The target is a tetratricopeptide repeat protein from Pseudomonas.

Target sequence: SCAAGARAQLTFLRQAADLPDSAELKSRLAADAGDDEAAYQLAVQQLARQQYEAALDGLLKLFLRNRGYQDDLPRKTLVQVFDLLGNDHPLVTAYRRKLYQALY

Starting nanobody, numbered sequentially along the chain: EVQLQASGGGLVQAGGSLRLSCAASGSTSGMQAMAWYRQSPGKERELVAKSVFDKTSYADSVKGRFTISNDAAKNTVDLQMNSLKPEDTAVYYCNAALLILTLEDISVEHVWGQGTQVTVSS

Folding the sequences together gives this model.
């Protein structure tokens, strides 16, 4: 719903304020592609800036590589982004298909 | 919850045709991964045809004779079976693969319909 989506977007903004900036996180990932913390925090920075496709791509990759990262955070965040965008959003359609293909 | 009901089976002579239909209930989202399987007595269930995101594939034994198609408006998937052989005699089952996407789980779950008997006499 609209209220739930607004709360999710505000939550991402609040989280991002306490995290390293995107340039630092991208540098960490360049040095170590397996840096799950940097991958997740970059996705949060991207969500805060409404860069949803980049965030979904990073979250999907993290989910497939390490589903249990910080108490299943990639899964929970993917669902929150899908809920924020809504079932009819082209990105939701595209990333549901990617999940389906990866898990089928 | 989704339930699948297969229909259209029956007795046909070799060389004949049948059209199987699988209707889904309890779901309004389009079926994006659906399949037909078959099982003869004493054998394991085998894949006959599948349709995944507009891509179809078939078991070698049925290629060129069977065609899978879906109708998202009716929530059905059909299997057109032509040039039937006695070896095609089996119980045919439809299957749907559903994406579960909740805060508690992301996974693919399979739903099976009840079978419909196809018997091809020589």

Every structure and outcome here comes from comparing computer predictions, and none is measured.

Problem: Would K50L, L101W and I106L together make the binder better?

Solution: Probably not; it looks far worse. In the starting design, our baseline, CDR3 residue L101 rests against target V79, F82 and R96, and binder I106 against target F63, R75 and L99. K50 in CDR2 only grazes target Y104. The variant cannot be placed reliably on the target. Tryptophan may be too bulky, but the three effects cannot be separated.

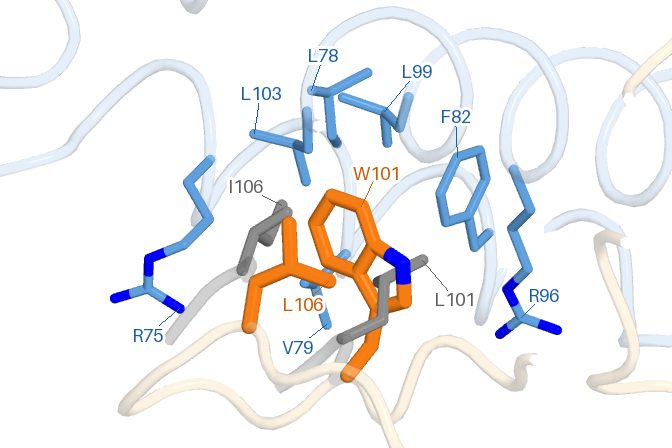
L101W and I106L near target V79, F82 and L99, with old side chains in gray, new ones in orange and target residues in blue. Here and below, any dashes link polar atoms that lie close in one sampled model; the text follows the consensus of the predictions, so the two can differ.

Problem: Rank A33F with L98T against the baseline: which binds more strongly?

Solution: The baseline is predicted to bind more strongly. A33 in CDR1 touches target Y100 and Y104, whereas phenylalanine reaches only Y100. In CDR3, threonine loses the faint contact of L98 with target Y100. The whole binder shifts, perhaps to make room for the new ring.

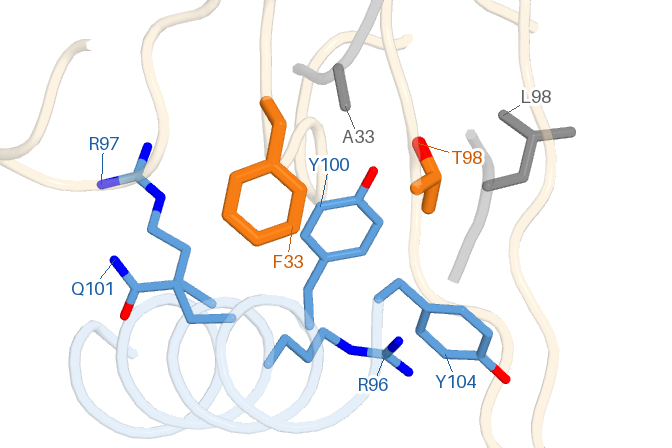
A33F and L98T beside target Y100 and Y104.

Problem: After L101F and L103P, how well does this nanobody bind?

Solution: Probably far less well than before. Binder F101 keeps the leucine's partners and adds target L99, which binder I106 loses. Binder P103 retains a backbone hydrogen bond to target R75 but gives up the leucine's packing against target K76 and V79. Proline's short, rigid ring may cover this helical surface poorly, though its effect is not isolated.

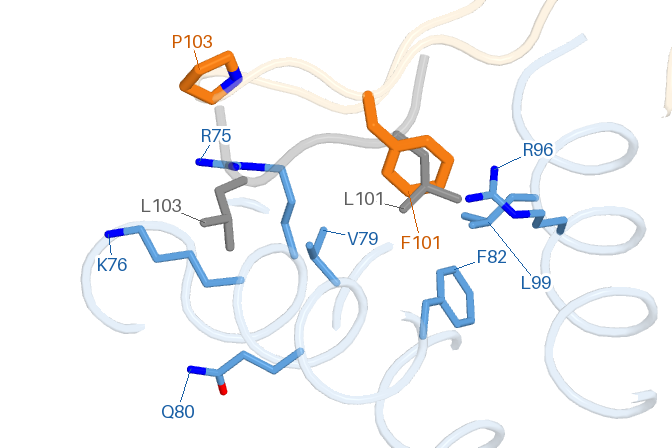
L101F and L103P with target R75, K76, V79 and F82.

Problem: Say we put I106D and V108G into CDR3. Gain, loss, or no real change in binding?

Solution: A large predicted loss. Binder I106 lies against target F63, R75 and L99, and binder V108 against target L103 and Y104. No dependable complex emerges without them, plausibly because aspartate brings charge to a largely oily patch and glycine has no side chain to pack.

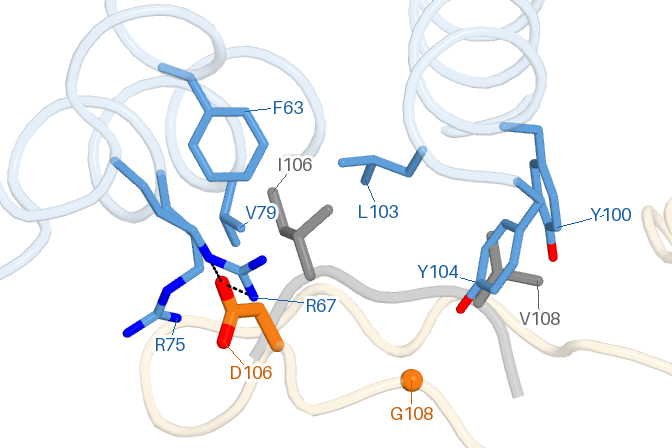
I106D and V108G near target F63, R75, L103 and Y104.

Problem: In which direction do L101Y and T102I shift affinity?

Solution: Downward; predicted affinity drops sharply. In CDR3, T102 only brushes target R75 and V79, while L101 sits against target V79, F82 and R96. The variant has no convincing binding position, so we can only suspect that a large ring with a polar tip suits the leucine's site badly.

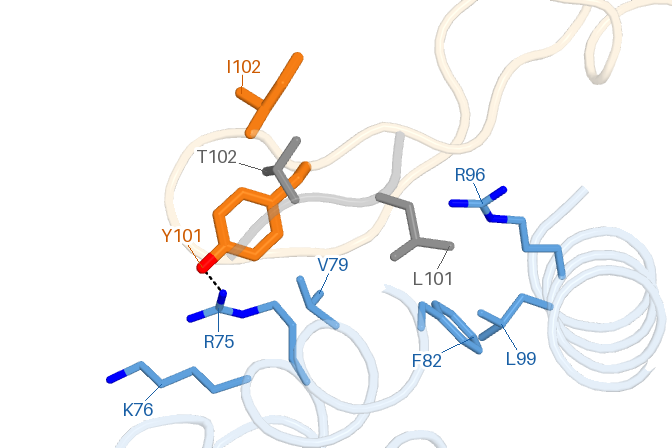
L101Y and T102I beside target R75, V79 and F82.

Problem: Would L101Y and T102I make the binder better if joined by S107R?

Solution: Probably not; this also looks far worse than the baseline. S107 in CDR3 has only a marginal contact with target L103, and with arginine there the complex remains uncertain. Since the other two substitutions already fare badly, we learn little about arginine itself.

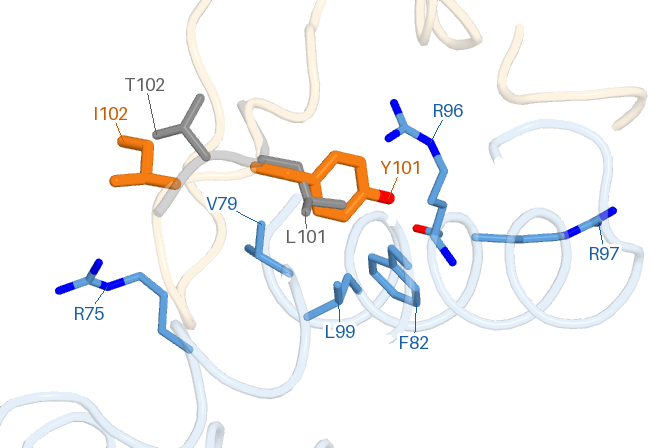
L101Y and T102I, laid onto the baseline's pose, near target V79, F82 and R96.

Problem: Rank D105H against the baseline: which binds more strongly?

Solution: The variant is predicted to be stronger and becomes the baseline. Aspartate and histidine both merely skim target R75, but the surrounding CDR3 adjusts. Binder L101 now packs against that arginine, and binder T102 makes a backbone hydrogen bond to it. Binder I106 trades target L99 for L103, and some packing on target Y100 and Y104 is lost. The benefit may therefore be indirect.

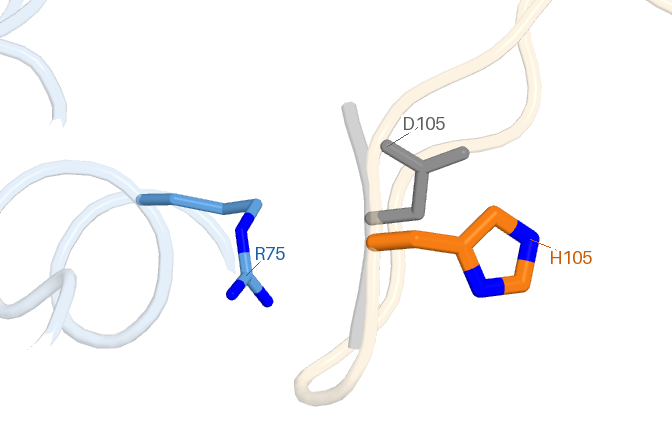
D105H beside target R75.

Problem: After L99V and I106L in CDR3, how well does the nanobody bind?

Solution: Probably much less well. Binder L99 reaches target R96, L99 and Y104, whereas the shorter valine contacts only target Y100, through packing and a backbone hydrogen bond. Leucine at binder 106 keeps target F63 and L103 but exchanges R75 for R67. Both substitutions preserve oiliness, which suggests that shape matters too.

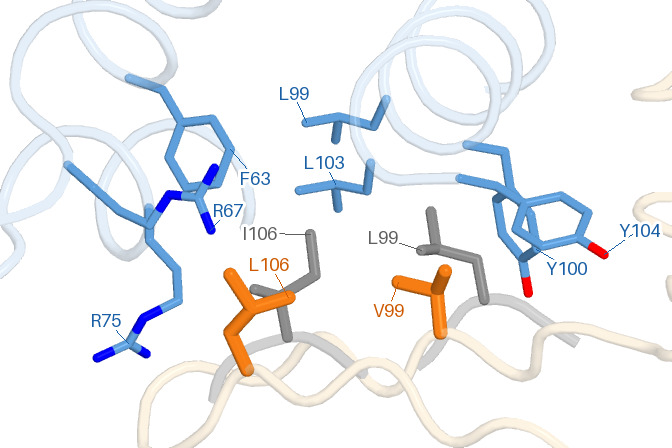
L99V and I106L with target F63, R67, R75 and Y100.

Problem: Say we introduce F53G and L101V. Gain, loss, or no real change?

Solution: No real change is predicted, so the baseline stays. F53 in CDR2 lies against target R97 and Q101, and binder L101 against target R75, V79 and F82. Their smaller replacements make only glancing contacts. New interactions may compensate: binder Q32 hydrogen-bonds to target R97, binder L99 meets target Y100, and binder I106 meets target L99.

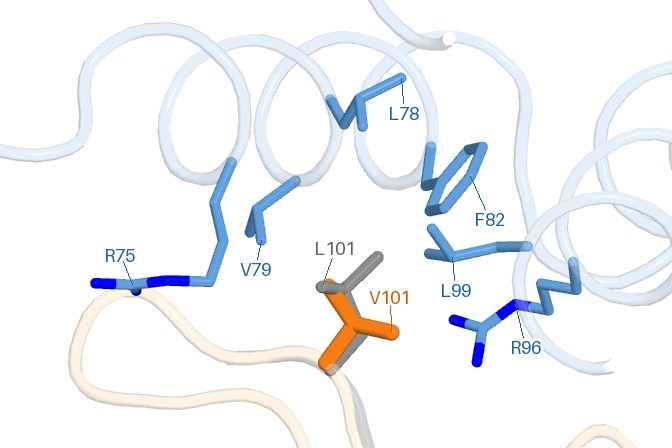
L101V near target R75, V79 and F82.

Problem: Which way do L99I, I106Y and S107P move affinity?

Solution: Downward; a steep drop is expected. Binder L99 packs against target R96, L99 and Y104, binder I106 against target F63, R75 and L103, and binder S107 hardly reaches target Y104. The variant finds no reliable placement. Reshaping two packing residues while proline restricts the backbone may be more than CDR3 can accommodate.

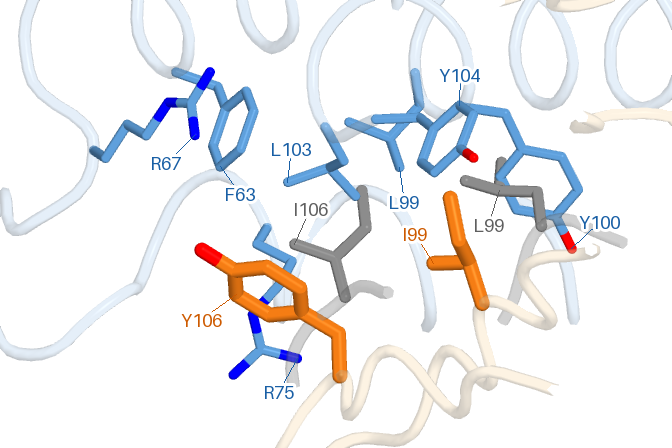
L99I and I106Y among target F63, R75, L99 and Y104.

Problem: Would F53I with I106W make the binder better?

Solution: Probably not; it looks worse. Binder I53 keeps target R97 but loses Q101. Binder W106 retains target F63 and L103 and adds R67 and Y104, but leaves R75. Leucine at 106 makes a similar move, hinting that reaching target R67 is a poor substitute for isoleucine's fit.

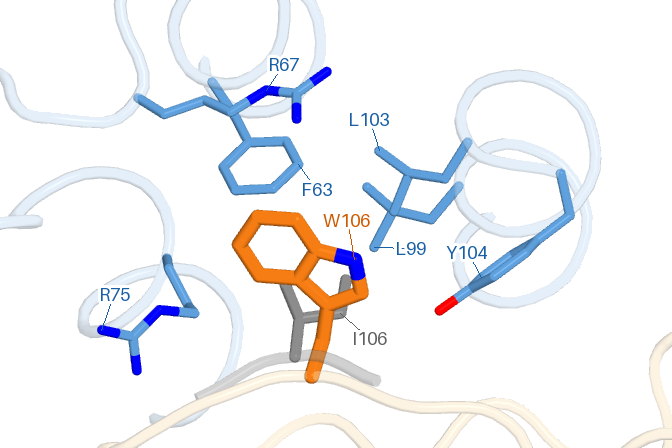
I106W with target F63, R67, L103 and Y104.

Problem: Rank F53Y with V108D against the baseline: which binds more strongly?

Solution: Neither; they are predicted to be about equal, and the baseline stays. Binder Y53 keeps target R97 and swaps Q101 for Y100. Binder D108 loses valine's contact with target Y100 but still packs against Y104 and now hydrogen-bonds to it. Other contacts shift as well. A charge may be tolerable here because it finds a polar partner.

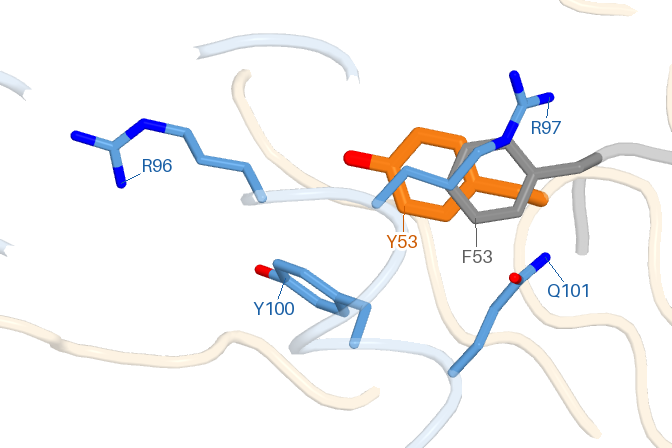
F53Y beside target R97, Y100 and Q101.

Problem: After A33V alone, how well does the nanobody bind?

Solution: Probably less well than before. Valine adds target Y104 to alanine's contact with target Y100, and new hydrogen bonds appear nearby. Yet binder V52, F53 and V108 lose their packing against target Y100, R97 and Y104, respectively. Together with the A33F design, this suggests that bulk at this CDR1 position unsettles its neighbors.

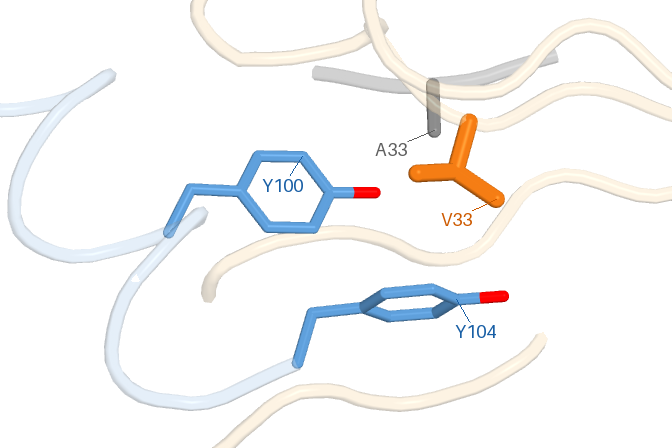
A33V beside target Y100 and Y104.

Problem: Say we make M31S, A97G and E104D. Gain, loss, or no real change?

Solution: A predicted gain, and all three enter the baseline. CDR1 position 31 has no lasting target contact before or after. In CDR3, glycine gives up alanine's packing against target Y100, while binder A33 and A35 gain contact with target Y104, A35 also through a backbone hydrogen bond. Removing a methyl group may let that tyrosine settle closer. Binder D104 makes a backbone hydrogen bond to target R75, which glutamate only grazes, as binder T102 loses its own. No single substitution can take the credit.

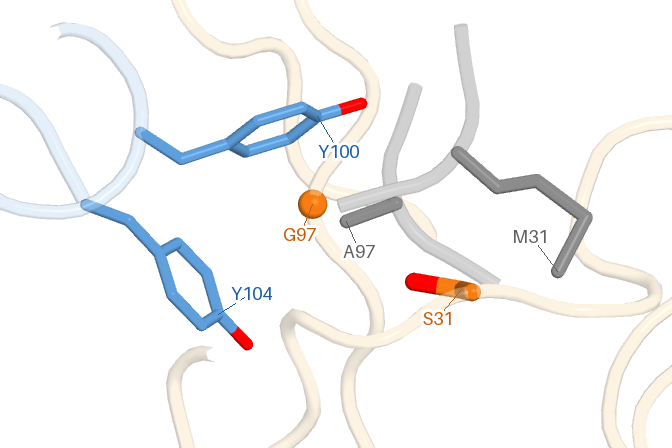
A97G and M31S with target Y100 and Y104.

Problem: In which direction do D104Q and H105D shift affinity?

Solution: Upward; predicted affinity rises, and this design becomes the baseline. Binder position 104 keeps its backbone hydrogen bond to target R75, and position 105, an aspartate again, still scarcely touches that arginine. Binder V108 loses target Y100. These contacts do not explain the gain, but the earlier histidine is evidently dispensable in this setting.

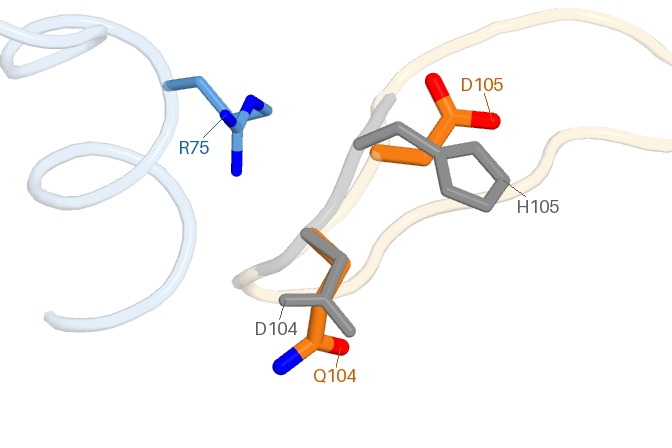
D104Q and H105D beside target R75.

Problem: Would A35V with G97D make the binder better?

Solution: Probably not; it looks far worse. Binder D97 packs against and hydrogen-bonds to target Y100, which glycine only brushes. However, valine in CDR1 loses both the packing and the backbone hydrogen bond of A35 with target Y104, and binder A33 and K50 lose contacts with it too. The larger side chains may crowd that tyrosine out.

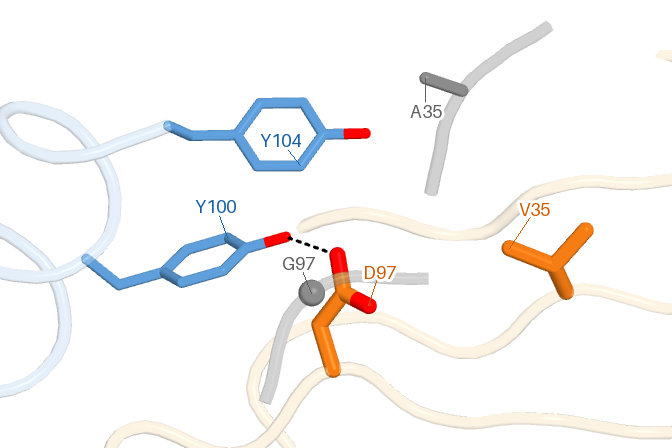
A35V and G97D near target Y100 and Y104.

Problem: Rank K55L against the baseline: which binds more strongly?

Solution: Neither; their modelled binding is about the same, so lysine stays. Both side chains at this CDR2 position rest against target Q101, and binder G97 gains a backbone hydrogen bond to target Y100 without evident benefit. Lysine's carbon chain may matter more here than its charge.

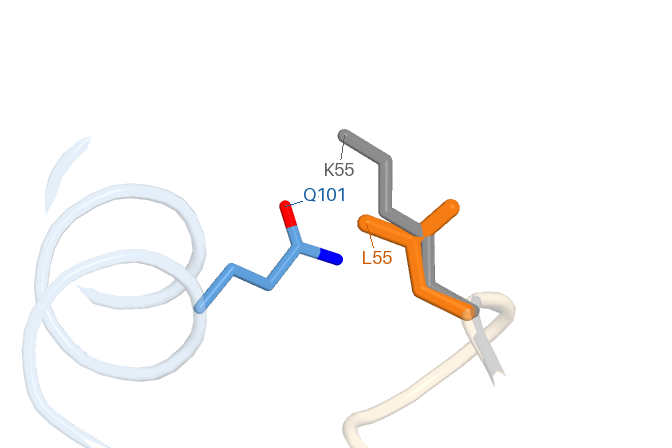
K55L beside target Q101.

Problem: After D54G, G97H and L101Y, how well does the nanobody bind?

Solution: Probably far less well. No trustworthy complex is predicted, but the baseline suggests possible causes. Glycine removes the CDR2 aspartate that forms a salt bridge with target R97 and a hydrogen bond with target Q101. Histidine adds bulk beside target Y100 and Y104, and tyrosine again replaces the leucine on target V79 and F82.

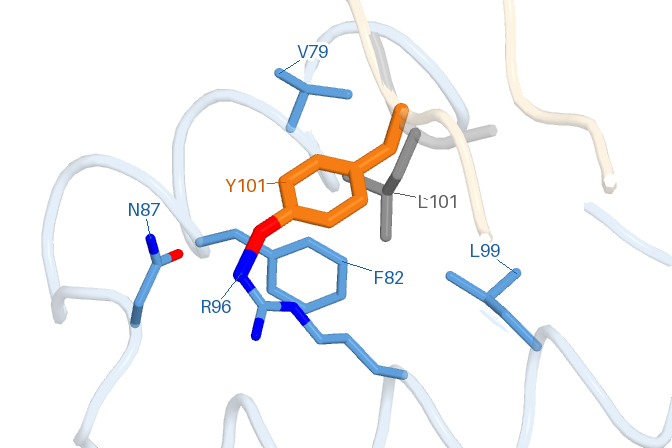
L101Y near target V79, F82 and R96.

Problem: Say we introduce G97V and I106L. Gain, loss, or no real change?

Solution: A large predicted loss, so the baseline stands. Binder V97 packs against target Y100 and Y104, where glycine makes little contact, but binder A35 and N95 lose their backbone hydrogen bonds to that Y104. Binder L106 keeps target F63 while abandoning target R75, L78, V79 and L99 for R67 and L103. Either disruption could account for the drop.

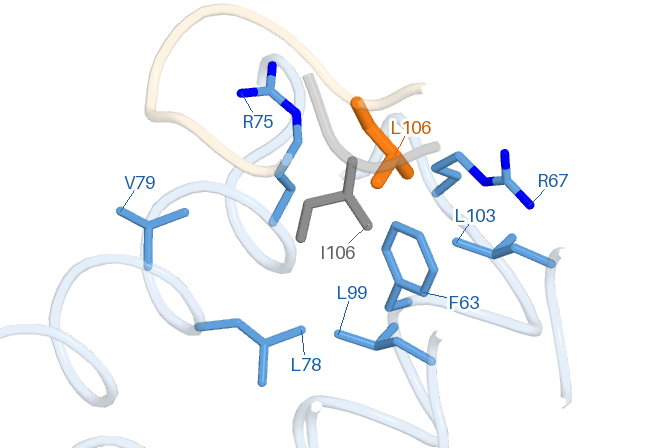
I106L among target F63, R67, L78, V79 and L99.

The best design overall carries M31S, A97G and E104Q. Its complex is modelled with confidence, and it is predicted to bind far better than the starting nanobody.

Final sequence: EVQLQASGGGLVQAGGSLRLSCAASGSTSGSQAMAWYRQSPGKERELVAKSVFDKTSYADSVKGRFTISNDAAKNTVDLQMNSLKPEDTAVYYCNAGLLILTLQDISVEHVWGQGTQVTVSS

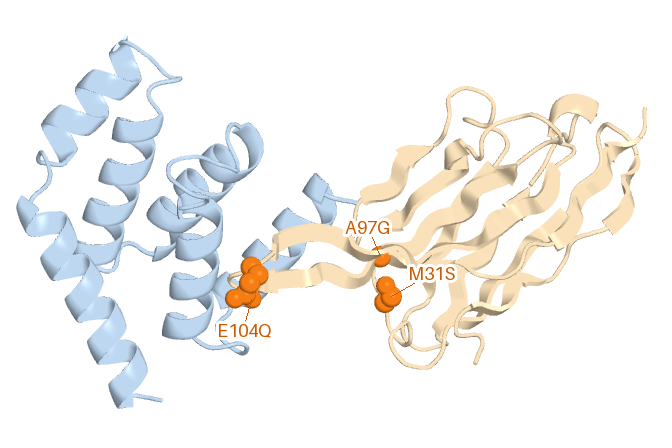
The final complex, with the target in pale blue, the binder in pale orange and the side chains that differ from the start as orange spheres.

What, then, does this target want from a binder? The predictions favor a CDR3 that lays aliphatic side chains along its helices. Binder L99 meets target R96, L99 and Y100; binder L101 meets target V79 and F82; binder L103 meets target K76 and V79; and binder I106 meets target F63, R75, L78, V79 and L99. Binder positions 103 and 104 add backbone hydrogen bonds to target R75.

Around target Y100 and Y104, the predictions favor small binder residues: alanine at 33 and 35, and glycine at 97. These appear to leave room for target Y104 to hydrogen-bond with binder A35, K50 and N95 and to pack against binder V108 and H110. In CDR2, V52 lies against both target tyrosines and D54 pairs with target R97, while binder positions 53 and 55 look more tolerant of change.

The predictions disfavor added bulk at binder positions 33, 35 and 97, aromatic rings at 101, and every replacement tried for I106, even leucine. Most of that evidence comes from combined substitutions, so the warning against enlarging A33 is the most direct.